The starting design is an antibody Fv, with heavy (HC) and light (LC) variable domains, set against an archaeal DUF2283 domain-containing protein. All structures and binding effects here are model predictions, and experiments might show otherwise.

Target: MKVEYDKEADAAYIYLKYPILDGEAKRTIQLNDNIVLDFDKDKKLIGVEILDASSVLNRKALLEVQSS

Starting design, numbered sequentially along each chain: VH: EVQLLESGGGLVQPGGSLRLSCAASGFTFFDLLMSWVRQAPGKGLEWVSSIIPEIGDTYYADSVKGRFTISRDNSKNTLYLQMNSLRAEDTAVYYCAREYREPTPFGKITTVWGQGTTVTVSS VL: QAVLTQPASLSASPGASASLTCTLRSGISVGGRRIYWYQQKPGSPPQYLLRYKSGSDKQQGSGVPSRFSGSKDASANAGILLISGLQSEDEADYYCMISQDNRWVFGGGTKLTVL

Predicted starting complex, target first:
Amino acid sequence: MKVEYDKEADAAYIYLKYPILDGEAKRTIQLNDNIVLDFDKDKKLIGVEILDASSVLNRKALLEVQSS
Amino acid sequence: EVQLLESGGGLVQPGGSLRLSCAASGFTFFDLLMSWVRQAPGKGLEWVSSIIPEIGDTYYADSVKGRFTISRDNSKNTLYLQMNSLRAEDTAVYYCAREYREPTPFGKITTVWGQGTTVTVSS
Amino acid sequence: QAVLTQPASLSASPGASASLTCTLRSGISVGGRRIYWYQQKPGSPPQYLLRYKSGSDKQQGSGVPSRFSGSKDASANAGILLISGLQSEDEADYYCMISQDNRWVFGGGTKLTVL
């Protein structure tokens, strides 16, 4: 499991499978304004994107995501 | 590239019904949120309804709740708005809009708008 | 009582800058929110311009010139769309929007005239 943080976008990505290859994410589901789920062709969850991460993650989680 | 085309607008009497369609064409890899937005003549944009396609959660503006139903047919890649008990204040151009995300981690999210379909509710 | 308030009209000269404001209602802070901006020309659907939350959380729409930019005025509780180097084709209606729990809320729109 790997976590990346894009400081410019304020977005975190949690890789449940790493790496995610080009074209491997086949479906995306938005749960709410802040949480996006990526699935592969077999409907398995491979990644979670957290938008507006500095507003959504608690302080400890945000520090860990930002240090990734 | 994703393109959206609305249809089903027309002239209807108060109390009548219409069903609007929004057909998507091109490669649609990801759909996040699908929405209907309307604009009355000479007025601003007003959000009407949204659906999250995969889980089917629906959201409605208070002005249309109970009268309008948003739905999607995934096999036809089409968004619908069933409008019942129409009123004069429902007269507007109706746009569909879809969020589109690049299929990659940190993919850019954009919004694609259709050209609109006109609904006129008049005696 | 509108959630988002925009001035109805604004005029500016070609080559100048226009600053379009989108003021949030008391009780809703601009600070933690993404502000979305759309342009609409007569007879056309709206087009996405950009979104802005902070200098590190912003996005320019595809093909939107860099002379369009977003910012905030925290003391006025407002989002701002700045258009520099105004051109005649910038004459349009401009709408701000916020998203709350998958519900979209639009401002009333500003008609920008380039004289």

The HC lies across the target's strands. Its CDR-H1 and CDR-H2 cover target Ala25 to Gln30, while CDR-H3 places HC Pro105 and Phe106 against target Tyr13. The LC meets the target's acidic loops around Glu8, Asp33 and Asp52. This design is the current lead until a trial improves on it.

## Trial 1

Problem: Choose one label for HC F30E/R101D with LC Q100K: beneficial, detrimental, or neutral.

Solution: Detrimental, by prediction, so the current lead stays. HC Phe30 packs along target Ala25 to Thr28, HC Arg101 forms salt bridges with target Asp38 and Glu49, and LC Gln100 has no stable contact. The variant cannot be placed reliably, but an aspartate facing two carboxylates probably turns attraction into repulsion.

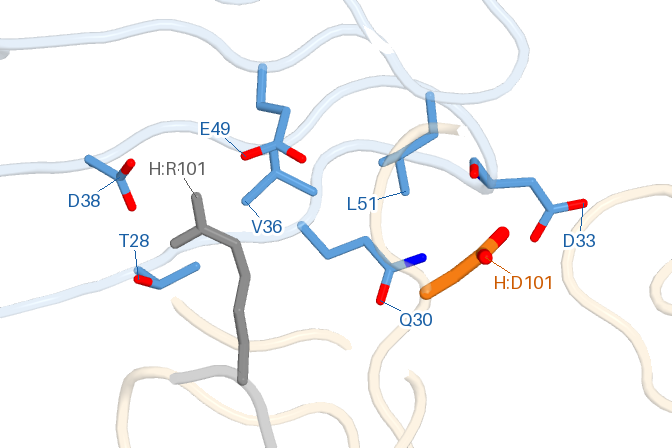
HC R101D overlaid on the earlier pose near target Val36, Asp38 and Glu49, with the old side chain gray, the new orange and the target blue. In every panel, a dashed line is a polar contact in that particular model; the text counts only contacts that most of the models share.

## Trial 2

Problem: How would you characterise the impact of HC L33M with LC S54A on the bound state?

Solution: The modelled bound state is greatly stabilised, and both mutations enter the current lead. Where HC Leu33 only grazes target Gln30, methionine hydrogen-bonds to it through the backbone, so the flexible side chain may help indirectly. LC Ala54 packs against target Glu8, whereas serine has no steady partner.

LC Lys53 and Ser56 also gain contacts with target Ala9, although LC Lys53 loses its salt bridge to target Asp52 and HC Phe106 leaves target Asp6. Neither mutation can be credited alone.

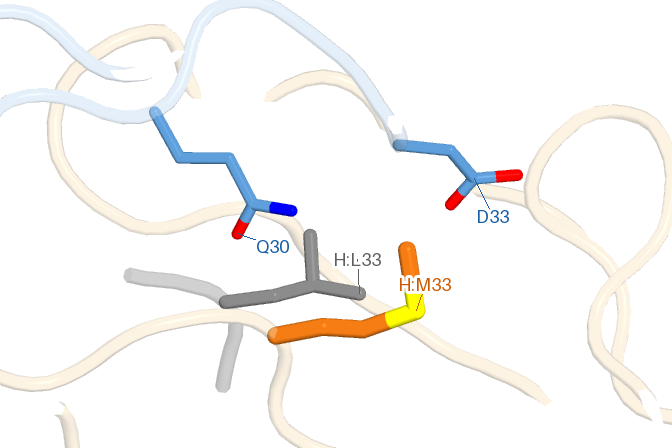
HC L33M beside target Gln30 and Asp33.

## Trial 3

Problem: Can HC G107R with LC D57N be regarded as beneficial for engagement of the target?

Solution: No, the pair is predicted to be strongly detrimental and is dropped. HC Gly107 brushes target Glu49, and LC Asp57 rests on target Ala9. No dependable pose emerges. Arginine would complement the glutamate's charge, but the loop may need glycine's small size or flexibility.

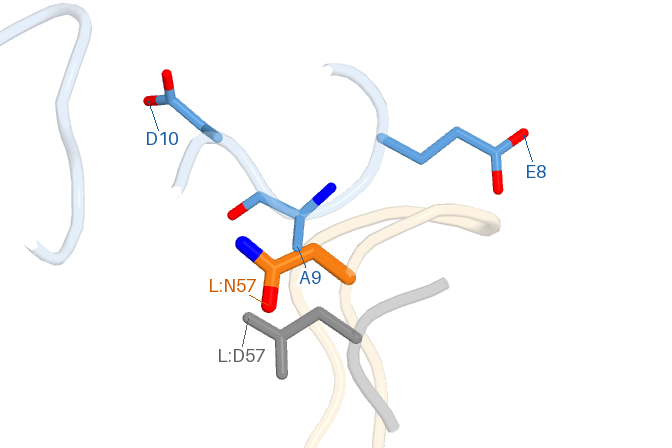
LC D57N overlaid on the earlier pose near target Glu8, Ala9 and Asp10.

## Trial 4

Problem: Is HC L32Q/I55H best labelled beneficial, detrimental, or neutral?

Solution: Strongly detrimental in the prediction, so neither is kept. HC Leu32 packs against target Gln30, and HC Ile55 against target Leu31. The new contacts are uncertain, but more polar side chains may suit this packing less well than aliphatic ones.

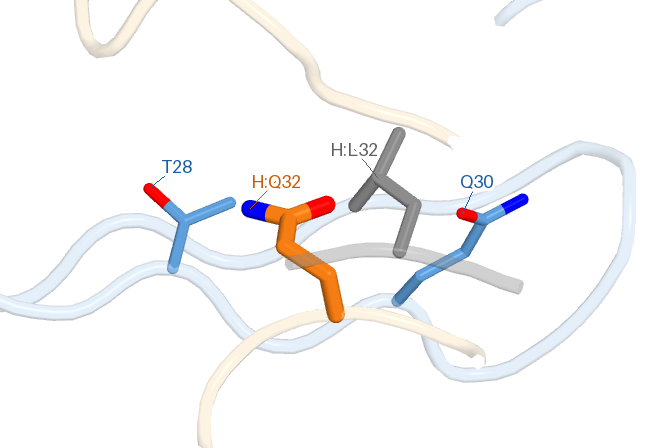
HC L32Q beside target Thr28 and Gln30.

## Trial 5

Problem: How does HC E102T with LC S99G affect the bound state?

Solution: It is computed to be greatly destabilised, and the current lead stands. LC Ser99 hydrogen-bonds to target Asp33, while HC Glu102 has no lasting target contact. The variant finds no clear placement. Losing the serine hydroxyl is a plausible cause, though a reshaped CDR-H3 could contribute.

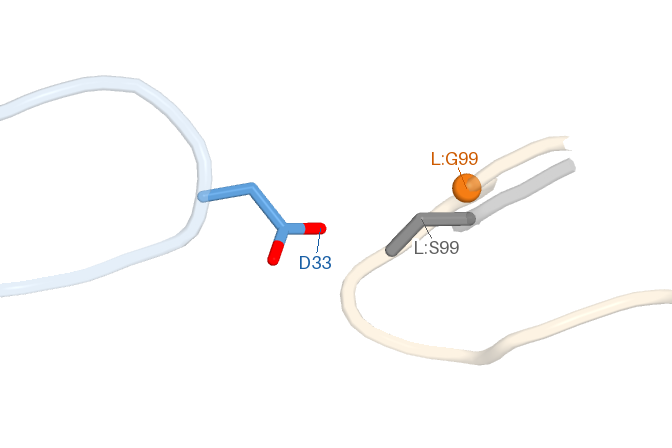
LC S99G beside target Asp33.

## Trial 6

Problem: Does HC I55Q/F106R with LC K53R benefit engagement of the target?

Solution: No, the set is expected to be highly detrimental and is discarded. HC Phe106 nestles among target Glu4, Ala11, Ala12 and Tyr13. HC Ile55 meets target Leu31, and LC Lys53 touches target Ala9 and hydrogen-bonds to its backbone. The resulting pose is unreliable, perhaps because two hydrophobic side chains become polar together.

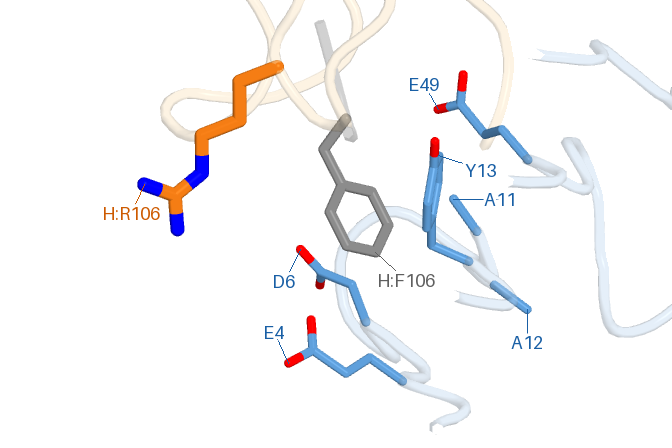
HC F106R among target Glu4, Asp6, Ala11, Ala12, Tyr13 and Glu49.

## Trial 7

Problem: Which label fits HC F30Y/I52V/F106S: beneficial, detrimental, or neutral?

Solution: Strongly detrimental, as modelled, so none carries forward. HC Phe30 lies along target Lys26 to Thr28, and HC Ile52 against target Gln30. Their replacements are conservative, which casts suspicion on HC Ser106, too small to fill the ring's place beside target Tyr13. Without a trustworthy pose, this remains an inference.

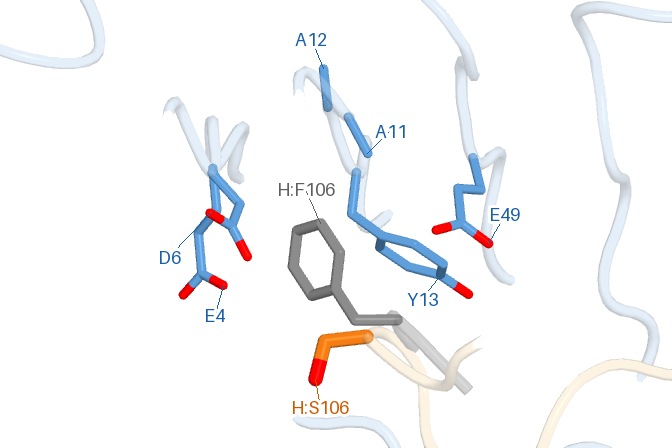
HC F106S near target Ala11, Ala12 and Tyr13.

## Trial 8

Problem: How would you characterise the bound state after HC F30Q with LC Q100N?

Solution: It is predicted to be destabilised, leaving the current lead unchanged. HC Phe30 spans target Lys26, Arg27 and Thr28, but glutamine keeps only the threonine, suggesting that a broad ring covers this stretch better. The shorter LC Asn100 gives up a faint contact with target Asp33. HC Arg101 also loses a hydrogen bond to target Thr28, while LC Lys53 trades packing on target Ala9 for a salt bridge to target Asp52.

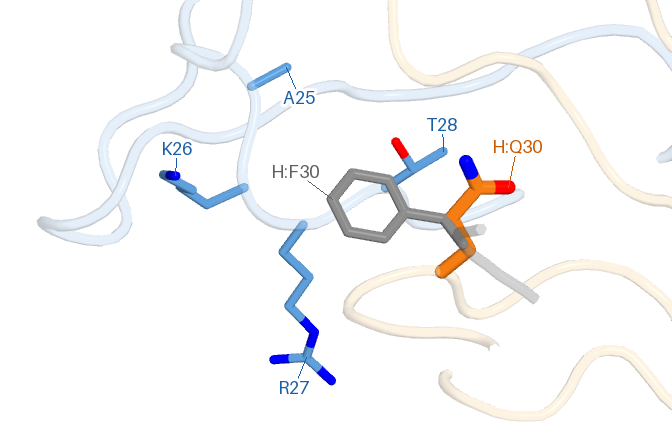
HC F30Q beside target Ala25 to Thr28.

## Trial 9

Problem: Can HC L32R/E54R with LC S56R be considered beneficial for engagement?

Solution: No, the computed effect is detrimental, and the set is dropped. HC Arg32 keeps leucine's packing on target Gln30 and adds a hydrogen bond. LC Arg56 forms salt bridges with target Glu4 and Asp6, but loses serine's contacts with target Glu8 and Ala9.

HC E54R replaces a salt bridge to target Arg27 with adjacent positive charges, and HC Ile52 slips off target Gln30. These costs may outweigh the gains, which include LC salt bridges to target Asp52.

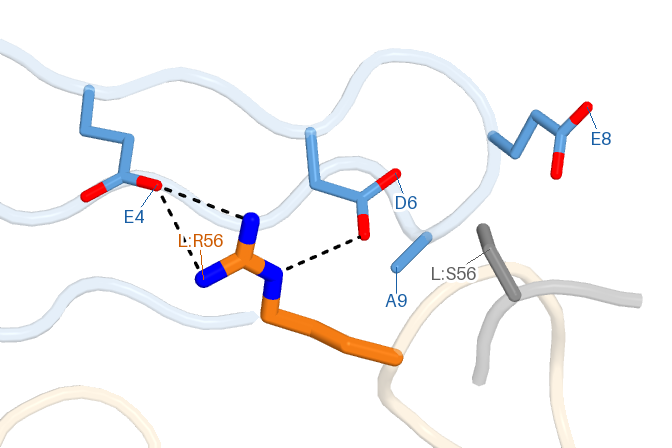
LC S56R beside target Glu4, Asp6, Glu8 and Ala9.

## Trial 10

Problem: Choose one label for HC P105R/G107T: beneficial, detrimental, or neutral.

Solution: Highly detrimental, by prediction, so the current lead holds. HC Pro105 sits against target Tyr13, Tyr15 and Ile20, with HC Gly107 skimming target Glu49. The variant's position is unresolved. Arginine probably suits that hydrophobic patch poorly, and replacing both proline and glycine may distort the loop carrying HC Phe106.

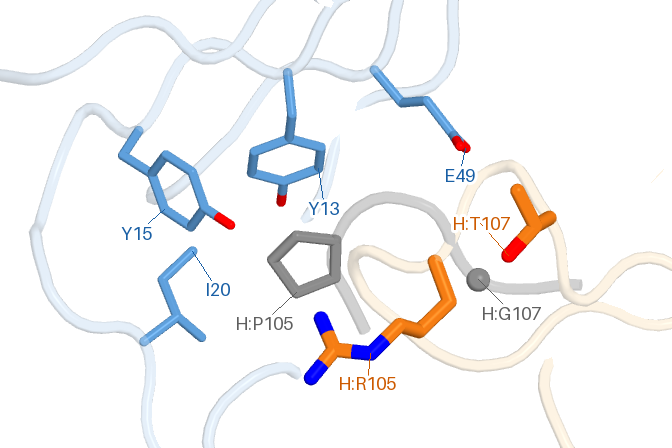
HC P105R/G107T near target Tyr13, Tyr15, Ile20 and Glu49.

## Trial 11

Problem: What impact does HC F30Q/R101N/T104N have on the bound state?

Solution: The modelled complex is greatly destabilised, and nothing is retained. HC Arg101 contacts target Thr28 and Val36 and pairs with target Asp38 and Glu49, whereas HC Thr104 scarcely reaches that glutamate. No convincing pose results. A short, neutral asparagine cannot replace the salt bridges, which probably compounds losing the HC Phe30 ring.

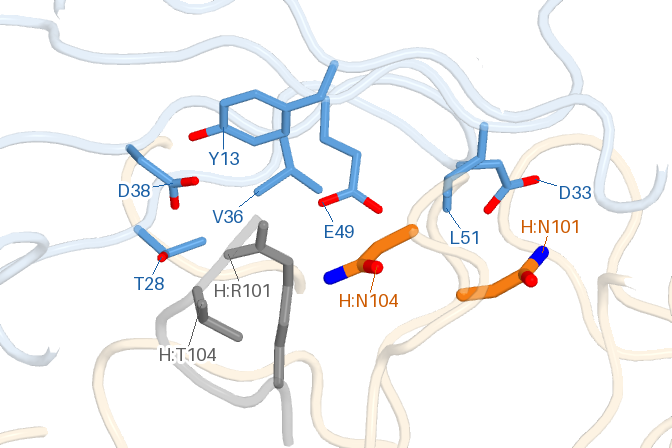
HC R101N/T104N overlaid on the earlier pose near target Thr28, Val36, Asp38 and Glu49.

## Trial 12

Problem: Is HC P103S with LC S56L/D101P beneficial for engagement of the target?

Solution: No, it is predicted to be very detrimental and is set aside. HC Pro103 rests on target Ala25, LC Ser56 hydrogen-bonds to target Asp6, Glu8 and the Ala9 backbone, and LC Asp101 grazes target Asp33. The new arrangement is uncertain, but leucine lacks the hydroxyl that suits this polar site, and either proline mutation could reshape a loop.

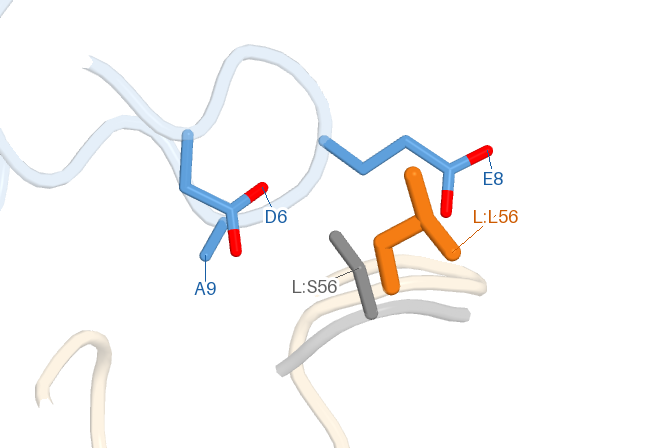
LC S56L overlaid on the earlier pose near target Asp6, Glu8 and Ala9.

## Trial 13

Problem: Would you label HC I55S with LC A54R beneficial, detrimental, or neutral?

Solution: Strongly detrimental, as computed, so both are discarded. HC Ile55 packs against target Leu31, and LC Ala54 against target Glu8. The variant has no well-defined pose. Serine likely sacrifices hydrophobic contact, and arginine may be too bulky for the alanine's site despite the nearby acids.

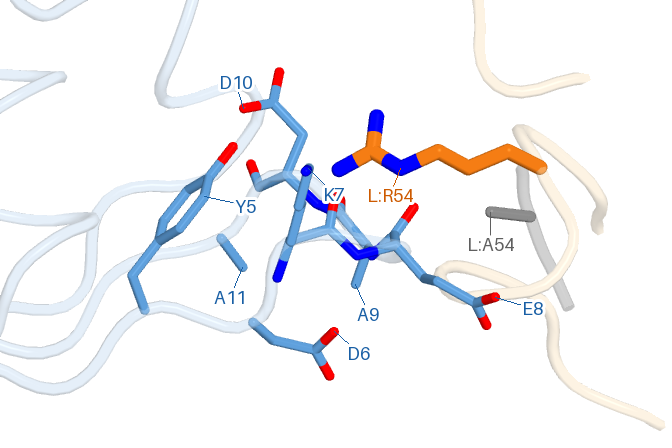
LC A54R overlaid on the earlier pose beside target Tyr5 to Ala11.

## Trial 14

Problem: How would you characterise the impact of HC F29Q with LC R33K on the bound state?

Solution: It is predicted to be stabilised, and both mutations join the current lead. By this stage, neither old side chain touches the target steadily. LC Lys33 now forms a salt bridge with target Asp52, while HC Gln29 just reaches target Lys26.

The new charge pair is a plausible contributor, though it is not tested alone. Packing also extends to target Asn32, Asp6 and Ala9, while hydrogen bonds to target Thr28 and Ala9 and packing on target Asp33 are lost.

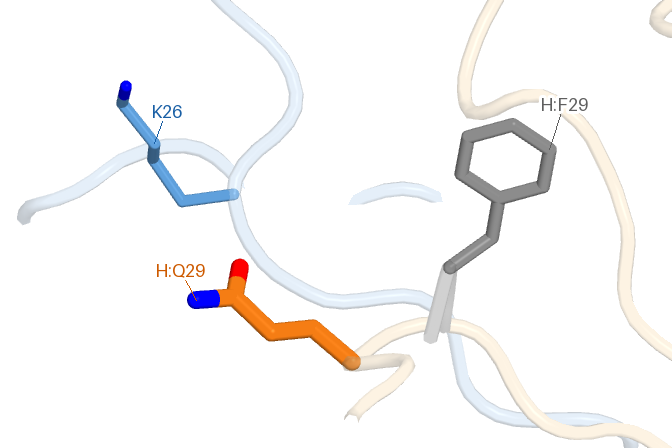
HC F29Q near target Lys26, with the old binder overlaid on the new pose.

## Trial 15

Problem: Can HC I52L/T111I with LC Q100Y be regarded as beneficial for engagement?

Solution: Yes, the expected effect is beneficial, and all three enter the current lead. HC Leu52 keeps isoleucine's packing on target Gln30 but not on target Asn32. HC position 111 still has no steady contact, and LC position 100 still only brushes target Asp33. HC Ile109 gains hydrophobic contact with target Leu51, hinting at an indirect effect, but the mutated residues' own contacts do not explain the gain.

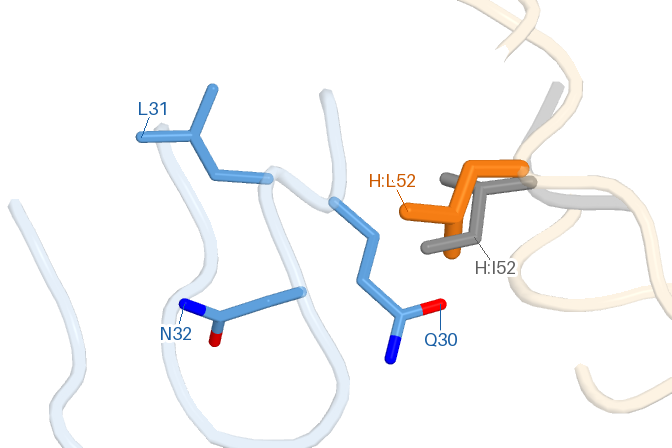
HC I52L beside target Gln30, Leu31 and Asn32.

## Trial 16

Problem: Choose one label for HC L52D with LC S99T: beneficial, detrimental, or neutral.

Solution: Strongly detrimental in the model, so the current lead stays. HC Asp52 keeps little of leucine's contact with target Gln30, and LC Thr99 loses serine's hydrogen bond to target Asp33. HC Met33, Ile55 and Ile109 also lose their respective interactions with target Gln30, Leu31 and Leu51. A charge may be costly at this packing site, and threonine's extra methyl may misalign its hydroxyl.

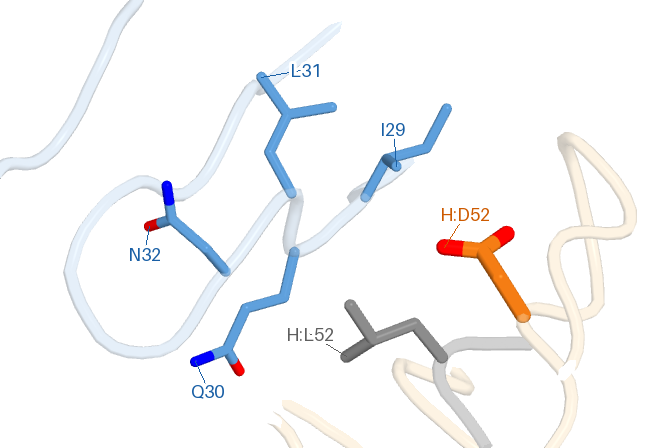
HC L52D beside target Ile29 to Asn32.

## Trial 17

Problem: How does HC F106R with LC D101N affect the bound state?

Solution: It is predicted to be greatly destabilised, and neither is kept. LC Asn101 preserves the backbone hydrogen bond to target Asp33. HC Arg106 keeps its own to target Glu49 and gains salt bridges with target Asp6 and Glu49, but loses the ring's packing on target Glu4, Ala11, Ala12 and Tyr13. Every trial replacing HC Phe106 fares far worse, suggesting that aromatic packing matters more here than charge pairing.

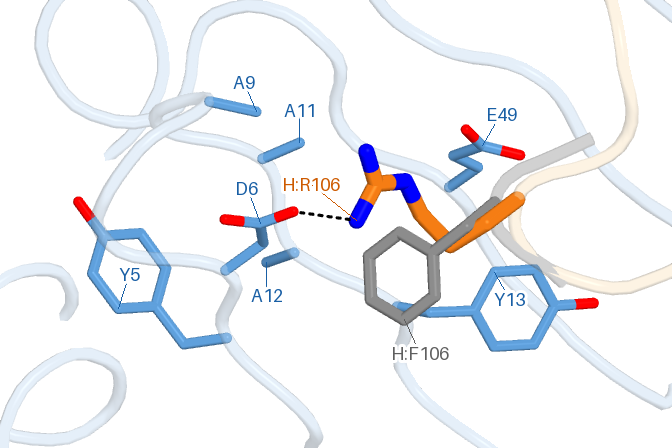
HC F106R among target Asp6, Ala11, Ala12, Tyr13 and Glu49.

## What the predictions favour

The best design carries HC F29Q/L33M/I52L/T111I and LC R33K/S54A/Q100Y. It is predicted to bind far better than the start, with a confidently modelled interface.

Final design: VH: EVQLLESGGGLVQPGGSLRLSCAASGFTQFDLMMSWVRQAPGKGLEWVSSILPEIGDTYYADSVKGRFTISRDNSKNTLYLQMNSLRAEDTAVYYCAREYREPTPFGKITIVWGQGTTVTVSS VL: QAVLTQPASLSASPGASASLTCTLRSGISVGGKRIYWYQQKPGSPPQYLLRYKAGSDKQQGSGVPSRFSGSKDASANAGILLISGLQSEDEADYYCMISYDNRWVFGGGTKLTVL

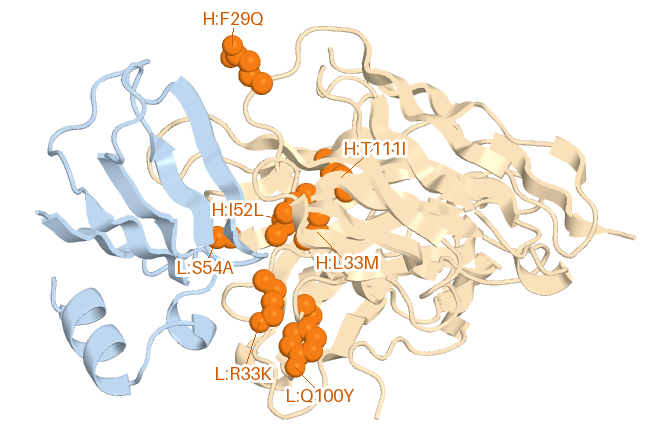
The final complex, with the target pale blue, the binder pale orange and the mutated side chains as orange spheres.

Because mutations always come in groups, single-position preferences are inferred. In CDR-H3, the predictions favour aromatic HC Phe106 against target Ala11 to Tyr13, compact HC Pro105 on the neighbouring hydrophobic patch, glycine at HC 107, and positive HC Arg101 facing target Asp38 and Glu49. Along target Lys26 to Leu31, they favour a ring at HC 30, nonpolar side chains at HC 32, 33, 52 and 55, and acidic HC Glu54 opposite target Arg27.

At the target's acidic loops, they favour small LC Ala54 and Ser56 by target Glu8, the LC Ser99 hydroxyl at target Asp33, and LC Lys33 at target Asp52. They disfavour placing like charges together, crowding the small residues, and giving up hydrophobic packing for an arginine simply because acids lie nearby.